The target is a DUF1569 domain-containing protein from Sphingobacteriaceae.

Target sequence: MIQRKSFFTIELWNSFLAMIRYFPRVFIAKRVRGRDFYSTNTYHNFKRRVTSLRPSEPALWGKMDVAQMLLHINLSMGSGQGYYFLPDESNFLSKTIIKWMIIGLYSEQPKGLQLPISMAIKSNTYCDFEFEKERFLEILEKATMSTNFGKWTPHSYFGKLSASEWGKLCLVHIDYHLKQFGC

Starting binder sequence: DIKFLERLLKITEEALKDKKEGKPKNGSRPIYKFKEGKPELPQEDEFDIEELEKIIEEIRKRLKEAKQ

The predicted pose of the binder on its target:
Amino acid sequence: MIQRKSFFTIELWNSFLAMIRYFPRVFIAKRVRGRDFYSTNTYHNFKRRVTSLRPSEPALWGKMDVAQMLLHINLSMGSGQGYYFLPDESNFLSKTIIKWMIIGLYSEQPKGLQLPISMAIKSNTYCDFEFEKERFLEILEKATMSTNFGKWTPHSYFGKLSASEWGKLCLVHIDYHLKQFGC
Amino acid sequence: DIKFLERLLKITEEALKDKKEGKPKNGSRPIYKFKEGKPELPQEDEFDIEELEKIIEEIRKRLKEAKQ
Repeated sequence: MIQRKSFFTIELWNSFLAMIRYFPRVFIAKRVRGRDFYSTNTYHNFKRRVTSLRPSEPALWGKMDVAQMLLHINLSMGSGQGYYFLPDESNFLSKTIIKWMIIGLYSEQPKGLQLPISMAIKSNTYCDFEFEKERFLEILEKATMSTNFGKWTPHSYFGKLSASEWGKLCLVHIDYHLKQFGC
Repeated sequence: DIKFLERLLKITEEALKDKKEGKPKNGSRPIYKFKEGKPELPQEDEFDIEELEKIIEEIRKRLKEAKQ
């Protein structure tokens, strides 16, 4: 179970600093359009990158192993599709200013940014790489190829998101974690 | 989600079989408990026989509902 009251942790402070450090890059980063998520091209691009991962691929940054990273993506994207239970971790700032910065303004996830679901994936969380990879491909296919992209449920941290906002979040979030493992 | 639930059922049934036979814990085998009809974060297999049987029953219930 994800802790509801983790917003006072050192991890939350480090996430705030990561957002501040990223801010200058807003002026030079290539824009990401959330609508681009909902295409066969996006599915095949991410599928190709994920299938190149090895079970013991080391992280270039952060503490998760590759299987834990796939689980993290599956919980985030899959919970928006209604496949997983995640407790509500949202608050006024996360649904307003933080959402606007992370989803609206930024085109890349800052290194060191930890959301509540990321903070729930502990070093001792047991994951099976092939199980989570297969699950990722199933969720990704349904999410990118669905004509019902308006069926997203509220995000556990950011609250209600439009289909475009979910698409941008997924594009940025998946790309970040694949790069985290050199893919 | 039928394919996913079938994989979870297989994994959990294997864990139950191993526990009943007294085999050592398989540390790489994730077990998913359910809340409000949805899987939560996976946990390591530290469940007793009764807990595993309850999880299997829930997965079978979700499978029956999904196949309707």

All structures and binding effects described here are predicted by computation, and none has been measured.

What happens with isoleucine in place of the binder's Arg7, aspartate in place of Glu36 and alanine in place of Glu40? Predicted affinity falls, so the starting binder remains the working design. Arg7, in the first helix, lies against the target's Phe131 and forms salt bridges with its Glu134 and Glu138. Isoleucine keeps the aromatic contact but cannot pair with the acids. Binder positions 36 and 40 still touch the target's Phe85, making the lost charge pairs a plausible cause.

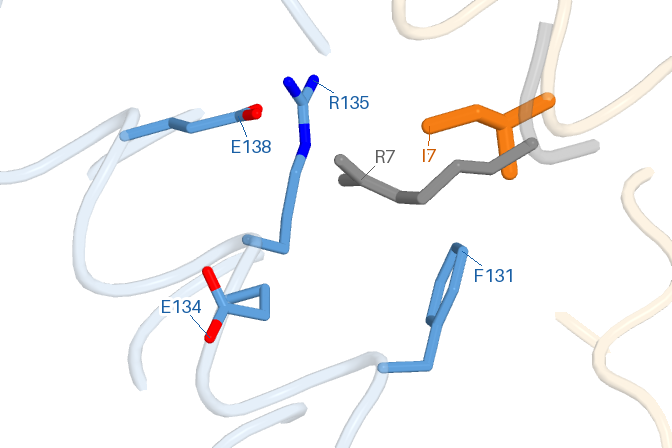
Isoleucine in place of Arg7 near target Phe131, Glu134, Arg135 and Glu138, with the old side chain gray, the new one orange and target residues blue. In every panel, a dashed line is a polar contact in that particular model; only those that persist from model to model count as bonds in the text.

How does the binder fare with aspartate in place of Lys38 and lysine in place of Pro39? This mutant is predicted to be severely damaging and is dropped. In the second strand, Lys38 rests on the target's Gly82, Tyr84 and Phe85, while Pro39 meets Tyr84 and makes a backbone hydrogen bond with Phe85. The mutant cannot be placed reliably on the target, suggesting that one or both residues anchor the strand.

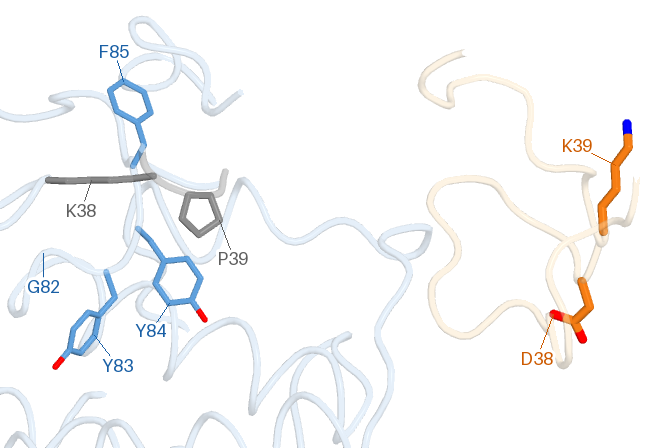
Aspartate in place of Lys38 and lysine in place of Pro39, overlaid on the earlier pose near target Gly82, Tyr83, Tyr84 and Phe85.

What follows from histidine in place of Arg7, arginine in place of Gly27 and leucine in place of Phe47? Predicted affinity rises sharply, and this becomes the working design. The binder repositions, with His7 giving up the salt bridges to sit against the target's Asp128 and Phe131. In a binder loop, Arg27 leans on the target's Tyr126, which glycine only grazed, and Ser28 gains backbone hydrogen bonds with target Asn124 and Tyr126. Position 47 has no lasting contact either way. The newly attached loop may explain the gain, though no single substitution can be credited.

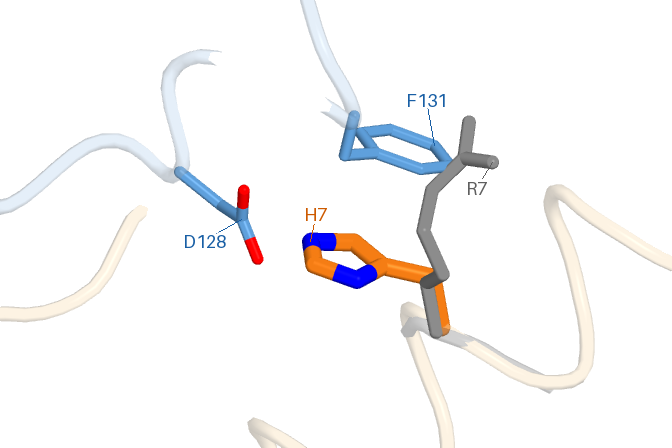
Histidine in place of Arg7 near target Asp128 and Phe131, with the old binder overlaid on the new pose.

What is the effect of isoleucine in place of Phe4, glutamate in place of Arg27 and proline in place of Gln43? The calculation strongly disfavors this mutant. In the first helix, Phe4 reaches the target's Tyr84, Phe131 and Arg135, but the smaller isoleucine keeps only Arg135. Glu27 scarcely reaches target Tyr126. Pro43, in the second strand, loses glutamine's contact with target Met1 and its hydrogen bond to the target's Ser118 backbone. The binder shifts, and any of these losses could contribute.

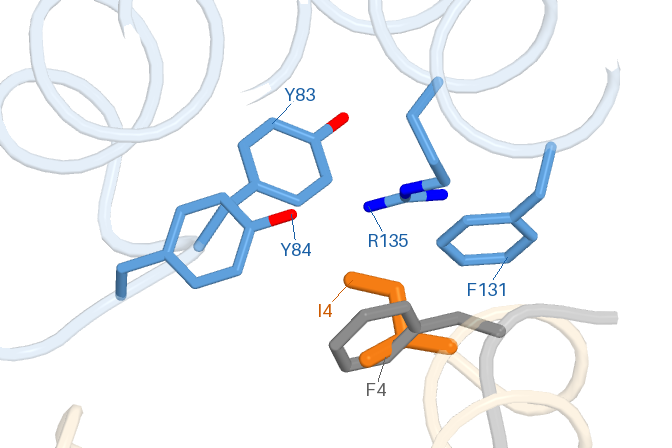
Isoleucine in place of Phe4 near target Tyr83, Tyr84, Phe131 and Arg135.

How do asparagine in place of Ser28 and glutamate in place of Lys35 affect the design? They are expected to hurt and are not kept. Asn28 preserves the loop's backbone hydrogen bonds and adds packing against the target's Asn124. In the first strand, however, Glu35 loses lysine's contact with target Phe85. That seems the likelier cause, since lysine's long, positively charged side chain generally suits an aromatic face better than a carboxylate does.

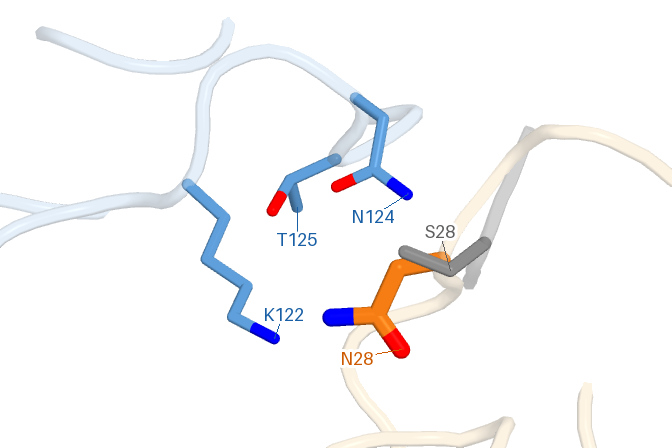
Asparagine in place of Ser28 near target Lys122, Asn124 and Thr125.

What about phenylalanine in place of Lys35 and methionine in place of Gln43? Predicted affinity falls steeply, and the working design stands. Despite its ring, Phe35 does not hold the contact with the target's Phe85. Met43 settles on target Thr125 but cannot make glutamine's side-chain hydrogen bond. The binder moves, and its Phe4 and Glu36 leave target Tyr84 and Phe85, respectively. Added hydrophobicity apparently does not make up for these losses.

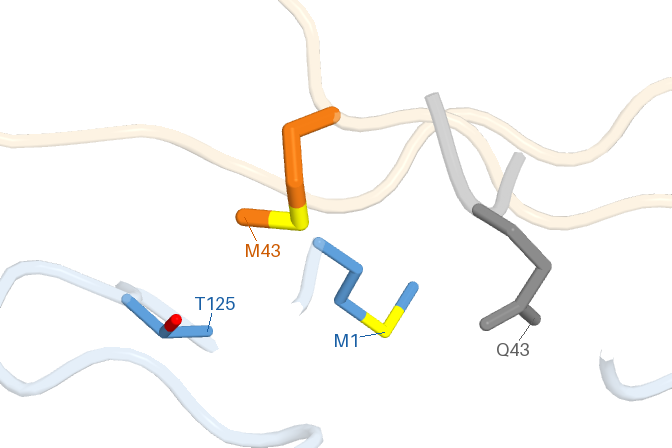
Methionine in place of Gln43 near target Met1 and Thr125, with the old binder overlaid on the new pose.

What comes of serine in place of Leu8 and aspartate in place of Glu46? The pair is predicted to be advantageous and is carried forward. In this comparison, neither position 8 in the first helix nor position 46 in a loop touches the target consistently, before or after. The binder even loses the salt bridge from its Lys3 to target Glu134, so the contacts leave the improvement unexplained.

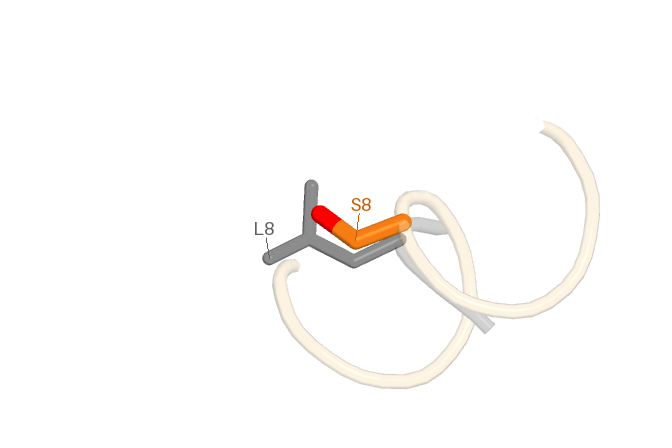
Serine in place of Leu8, with no target residue close enough to be drawn.

How does the calculation treat histidine in place of both Pro42 and Gln43? It favors the mutant, which becomes the working design. Position 42 has no stable target contact with either residue. Gln43, now hydrogen-bonded to the target's Arg4, gives way to a histidine that lies against target Lys122 and Thr125 and hydrogen-bonds to Thr125. The binder's His7 and Asp45 also gain hydrogen bonds, to target Asp128 and Asn124 respectively. A ring that can both pack and hydrogen-bond may suit position 43, although its effect is not isolated.

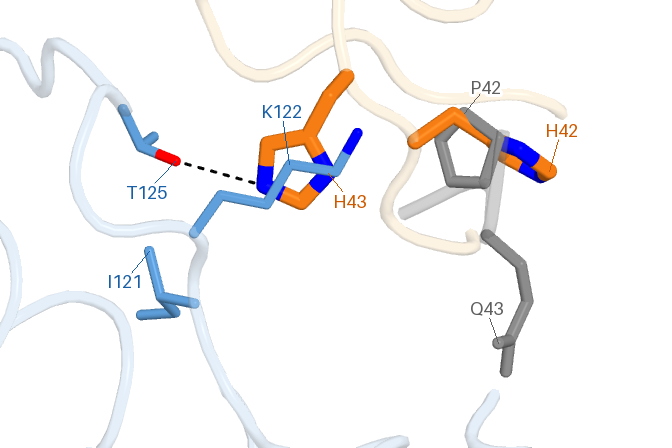
Histidine in place of Pro42 and Gln43 near target Ile121, Lys122 and Thr125, with the old binder overlaid on the new pose.

What happens with valine in place of His7 and glutamate in place of Pro39? These are expected to hurt badly and are discarded. Val7 still meets the target's Phe131 but cannot hydrogen-bond to its Asp128. Glu39 keeps the backbone bond to target Phe85 and adds one to Tyr83, plus a salt bridge to Arg135. Yet it no longer packs against that tyrosine, and the binder's Phe4 leaves target Tyr84. Proline's fit against the tyrosines may matter more than the new polar contacts.

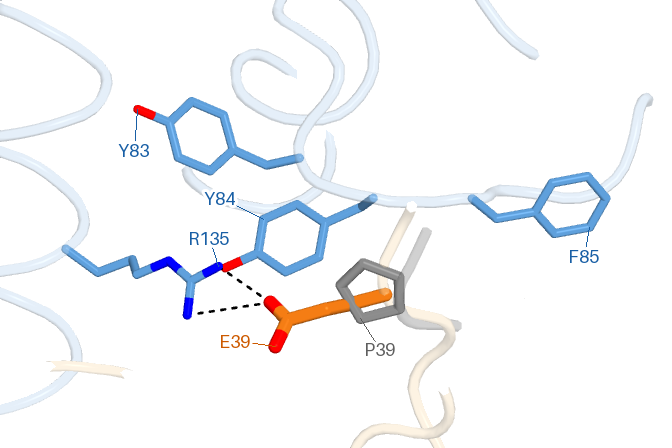
Glutamate in place of Pro39 near target Tyr83, Tyr84, Phe85 and Arg135.

What do threonine in place of Ser28 and isoleucine in place of Arg29 do? They are predicted to be tolerated, with no clear gain, so the working design stays. Thr28 retains the loop's backbone hydrogen bonds and adds packing against the target's Lys122, Asn124 and Thr125. Ile29 rests on target Tyr126 as arginine did, suggesting that this contact needs no charge.

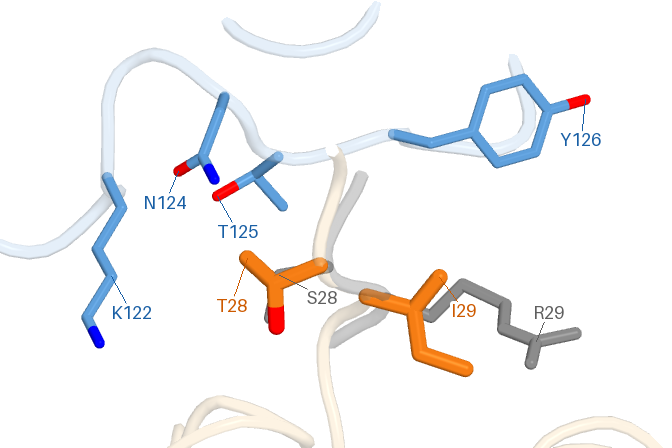
Threonine in place of Ser28 and isoleucine in place of Arg29 near target Lys122, Asn124, Thr125 and Tyr126.

What results from glycine in place of Ser28 and arginine in place of Glu36? Predicted affinity is about level, and neither is adopted. Even without a side chain, Gly28 keeps the backbone bonds to the target's Asn124 and Tyr126. Arg36, in a loop, only brushes target Phe85, where glutamate packed. The binder's Arg27 gains a salt bridge to target Asp65 while its His43 and Asp45 lose hydrogen bonds, changes that may offset each other.

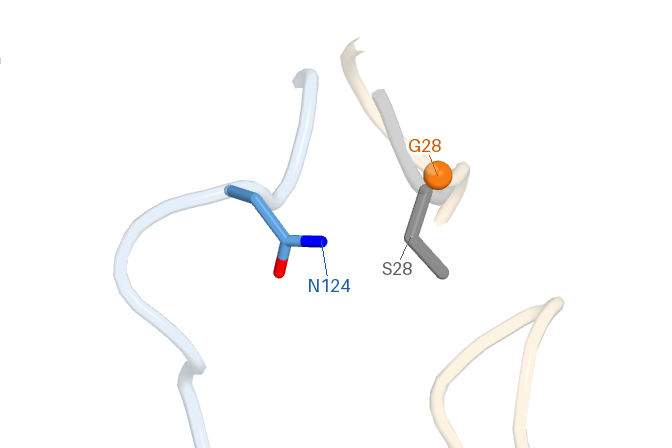
Glycine in place of Ser28 near target Asn124.

How does the design respond to isoleucine in place of Arg27 and arginine in place of Glu40? The calculation is indifferent, leaving the working design unchanged. Ile27 maintains the contact with the target's Tyr126. In the second strand, Arg40 stays on target Phe85 and also reaches Pro87. Both positions appear to supply packing that depends little on charge.

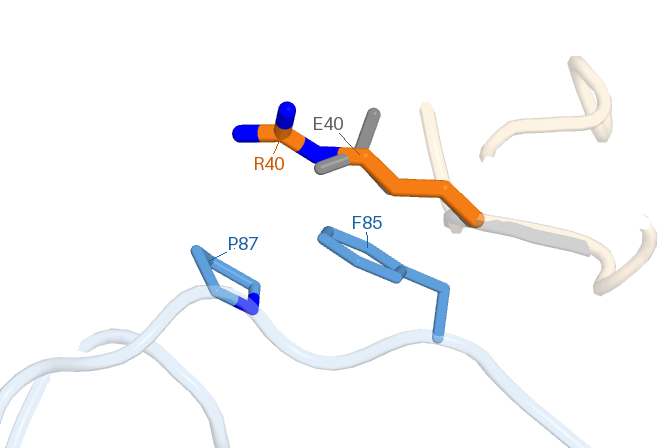
Arginine in place of Glu40 near target Phe85 and Pro87.

What is the result of serine in place of Arg29 and arginine in place of Pro30? The mutant is predicted to be damaging and is set aside. The short Ser29 loses the target's Tyr126. In the first strand, Pro30 makes only glancing contacts, whereas arginine packs against target Leu71, Thr125 and Cys127 and forms a salt bridge with Glu132. These additions may be outweighed by the lost tyrosine contact or the loss of proline's backbone rigidity.

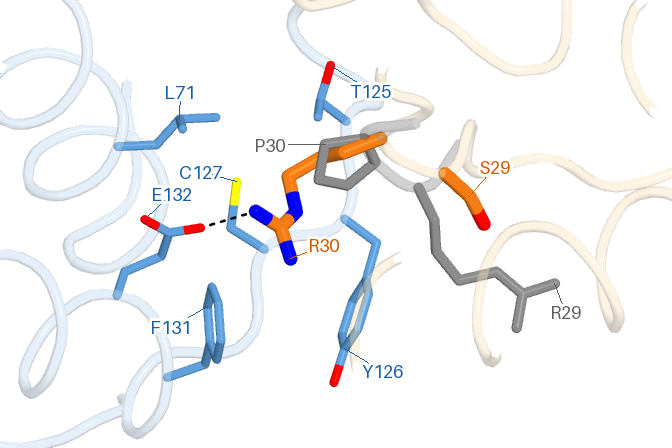
Serine in place of Arg29 and arginine in place of Pro30 near target Leu71, Thr125, Tyr126, Cys127, Phe131 and Glu132.

What about histidine in place of Arg27, lysine in place of Arg29 and lysine in place of Glu40? Little change in affinity is predicted, and the working design is retained. His27 stays against the target's Tyr126, though Lys29 hardly reaches it, and Lys40 still contacts target Phe85. Some loosening at binder position 29 therefore seems acceptable.

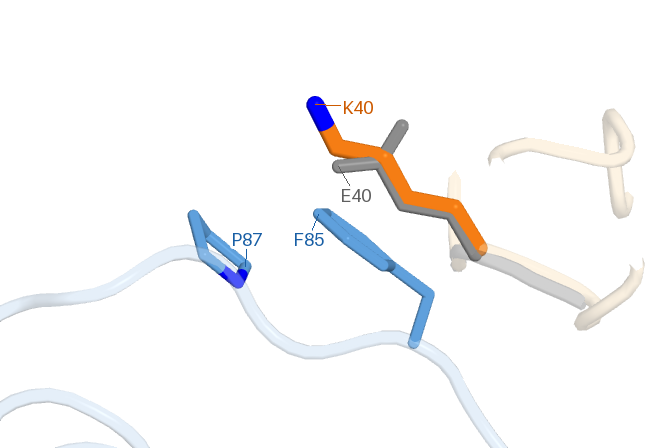
Lysine in place of Glu40 near target Phe85 and Pro87.

How do tyrosine in place of Glu36, aspartate in place of Glu40 and serine in place of Asp45 fare? They are expected neither to help nor to hurt, and are not taken up. Tyr36 and Asp40 both keep contact with the target's Phe85. Ser45, in a loop, gives up the hydrogen bond to target Asn124, which appears dispensable, as other tolerated mutants also lack it.

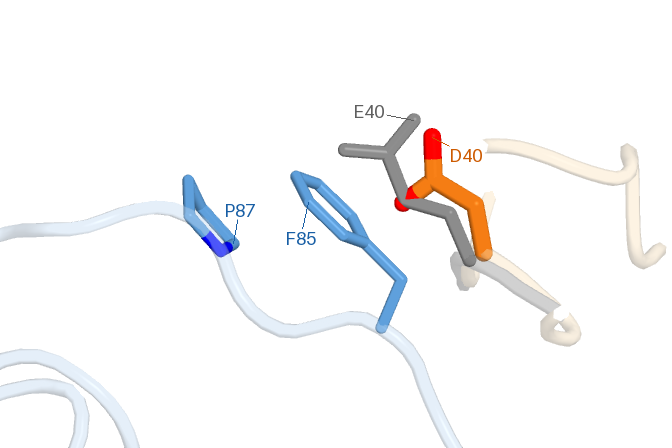
Aspartate in place of Glu40 near target Phe85 and Pro87.

What follows from histidine in place of Pro30 and valine in place of Pro39? The calculation heavily disfavors this mutant. His30 packs more closely against the target's Leu71 and Thr125. Val39 keeps target Tyr84 and the backbone bond to Phe85 but loses Tyr83. The binder's Phe4, His7 and Arg29 each lose a contact too, suggesting that one or both prolines help position distant parts of the interface.

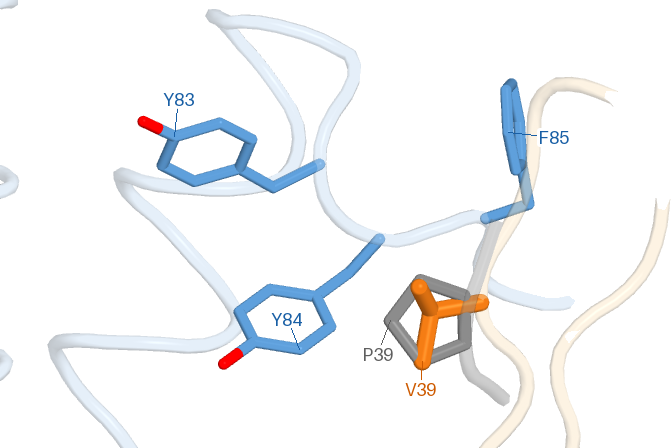
Valine in place of Pro39 near target Tyr83, Tyr84 and Phe85.

The best design overall is thus the working design, which adds His7, Ser8, Arg27, His42, His43, Asp46 and Leu47 to the starting binder. It is predicted to bind much better than the start, with a confidently modelled interface.

Final binder sequence: DIKFLEHSLKITEEALKDKKEGKPKNRSRPIYKFKEGKPELHHEDDLDIEELEKIIEEIRKRLKEAKQ

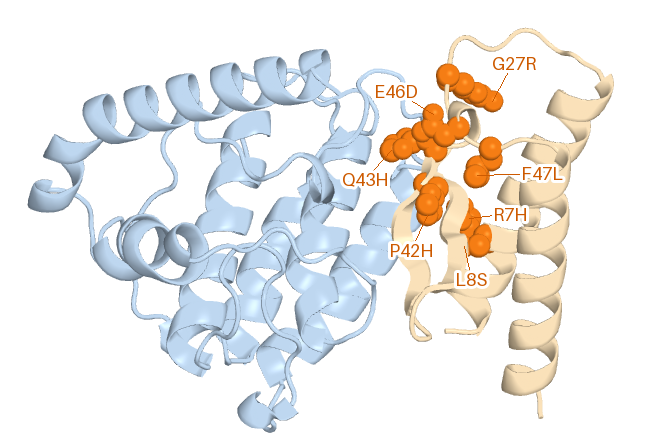
The whole final complex, with the target pale blue, the binder pale orange and side chains that differ from the start as orange spheres.

The predictions favor a binder that covers the target's exposed aromatic residues. Against target Tyr83, Tyr84 and Phe85, they favor long lysines at binder positions 35 and 38 and proline at 39, with its backbone hydrogen bond. Around target Phe131, they favor an aromatic ring at binder position 4 and a histidine at 7 that can hydrogen-bond to target Asp128. Along target Lys122 to Tyr126, they favor backbone pairing through binder position 28, side chains large enough to pack at 27 and 29, and histidine at 43. Binder positions 36 and 40 accept varied sizes and charges.

The changes to avoid, though each was tested only alongside others, are replacing Pro30, Pro39, Lys35 or Lys38, an aliphatic residue at 4 or 7, glutamate at 27, serine at 29, and proline or methionine at 43. Extra contacts, even salt bridges, do not by themselves ensure higher predicted affinity.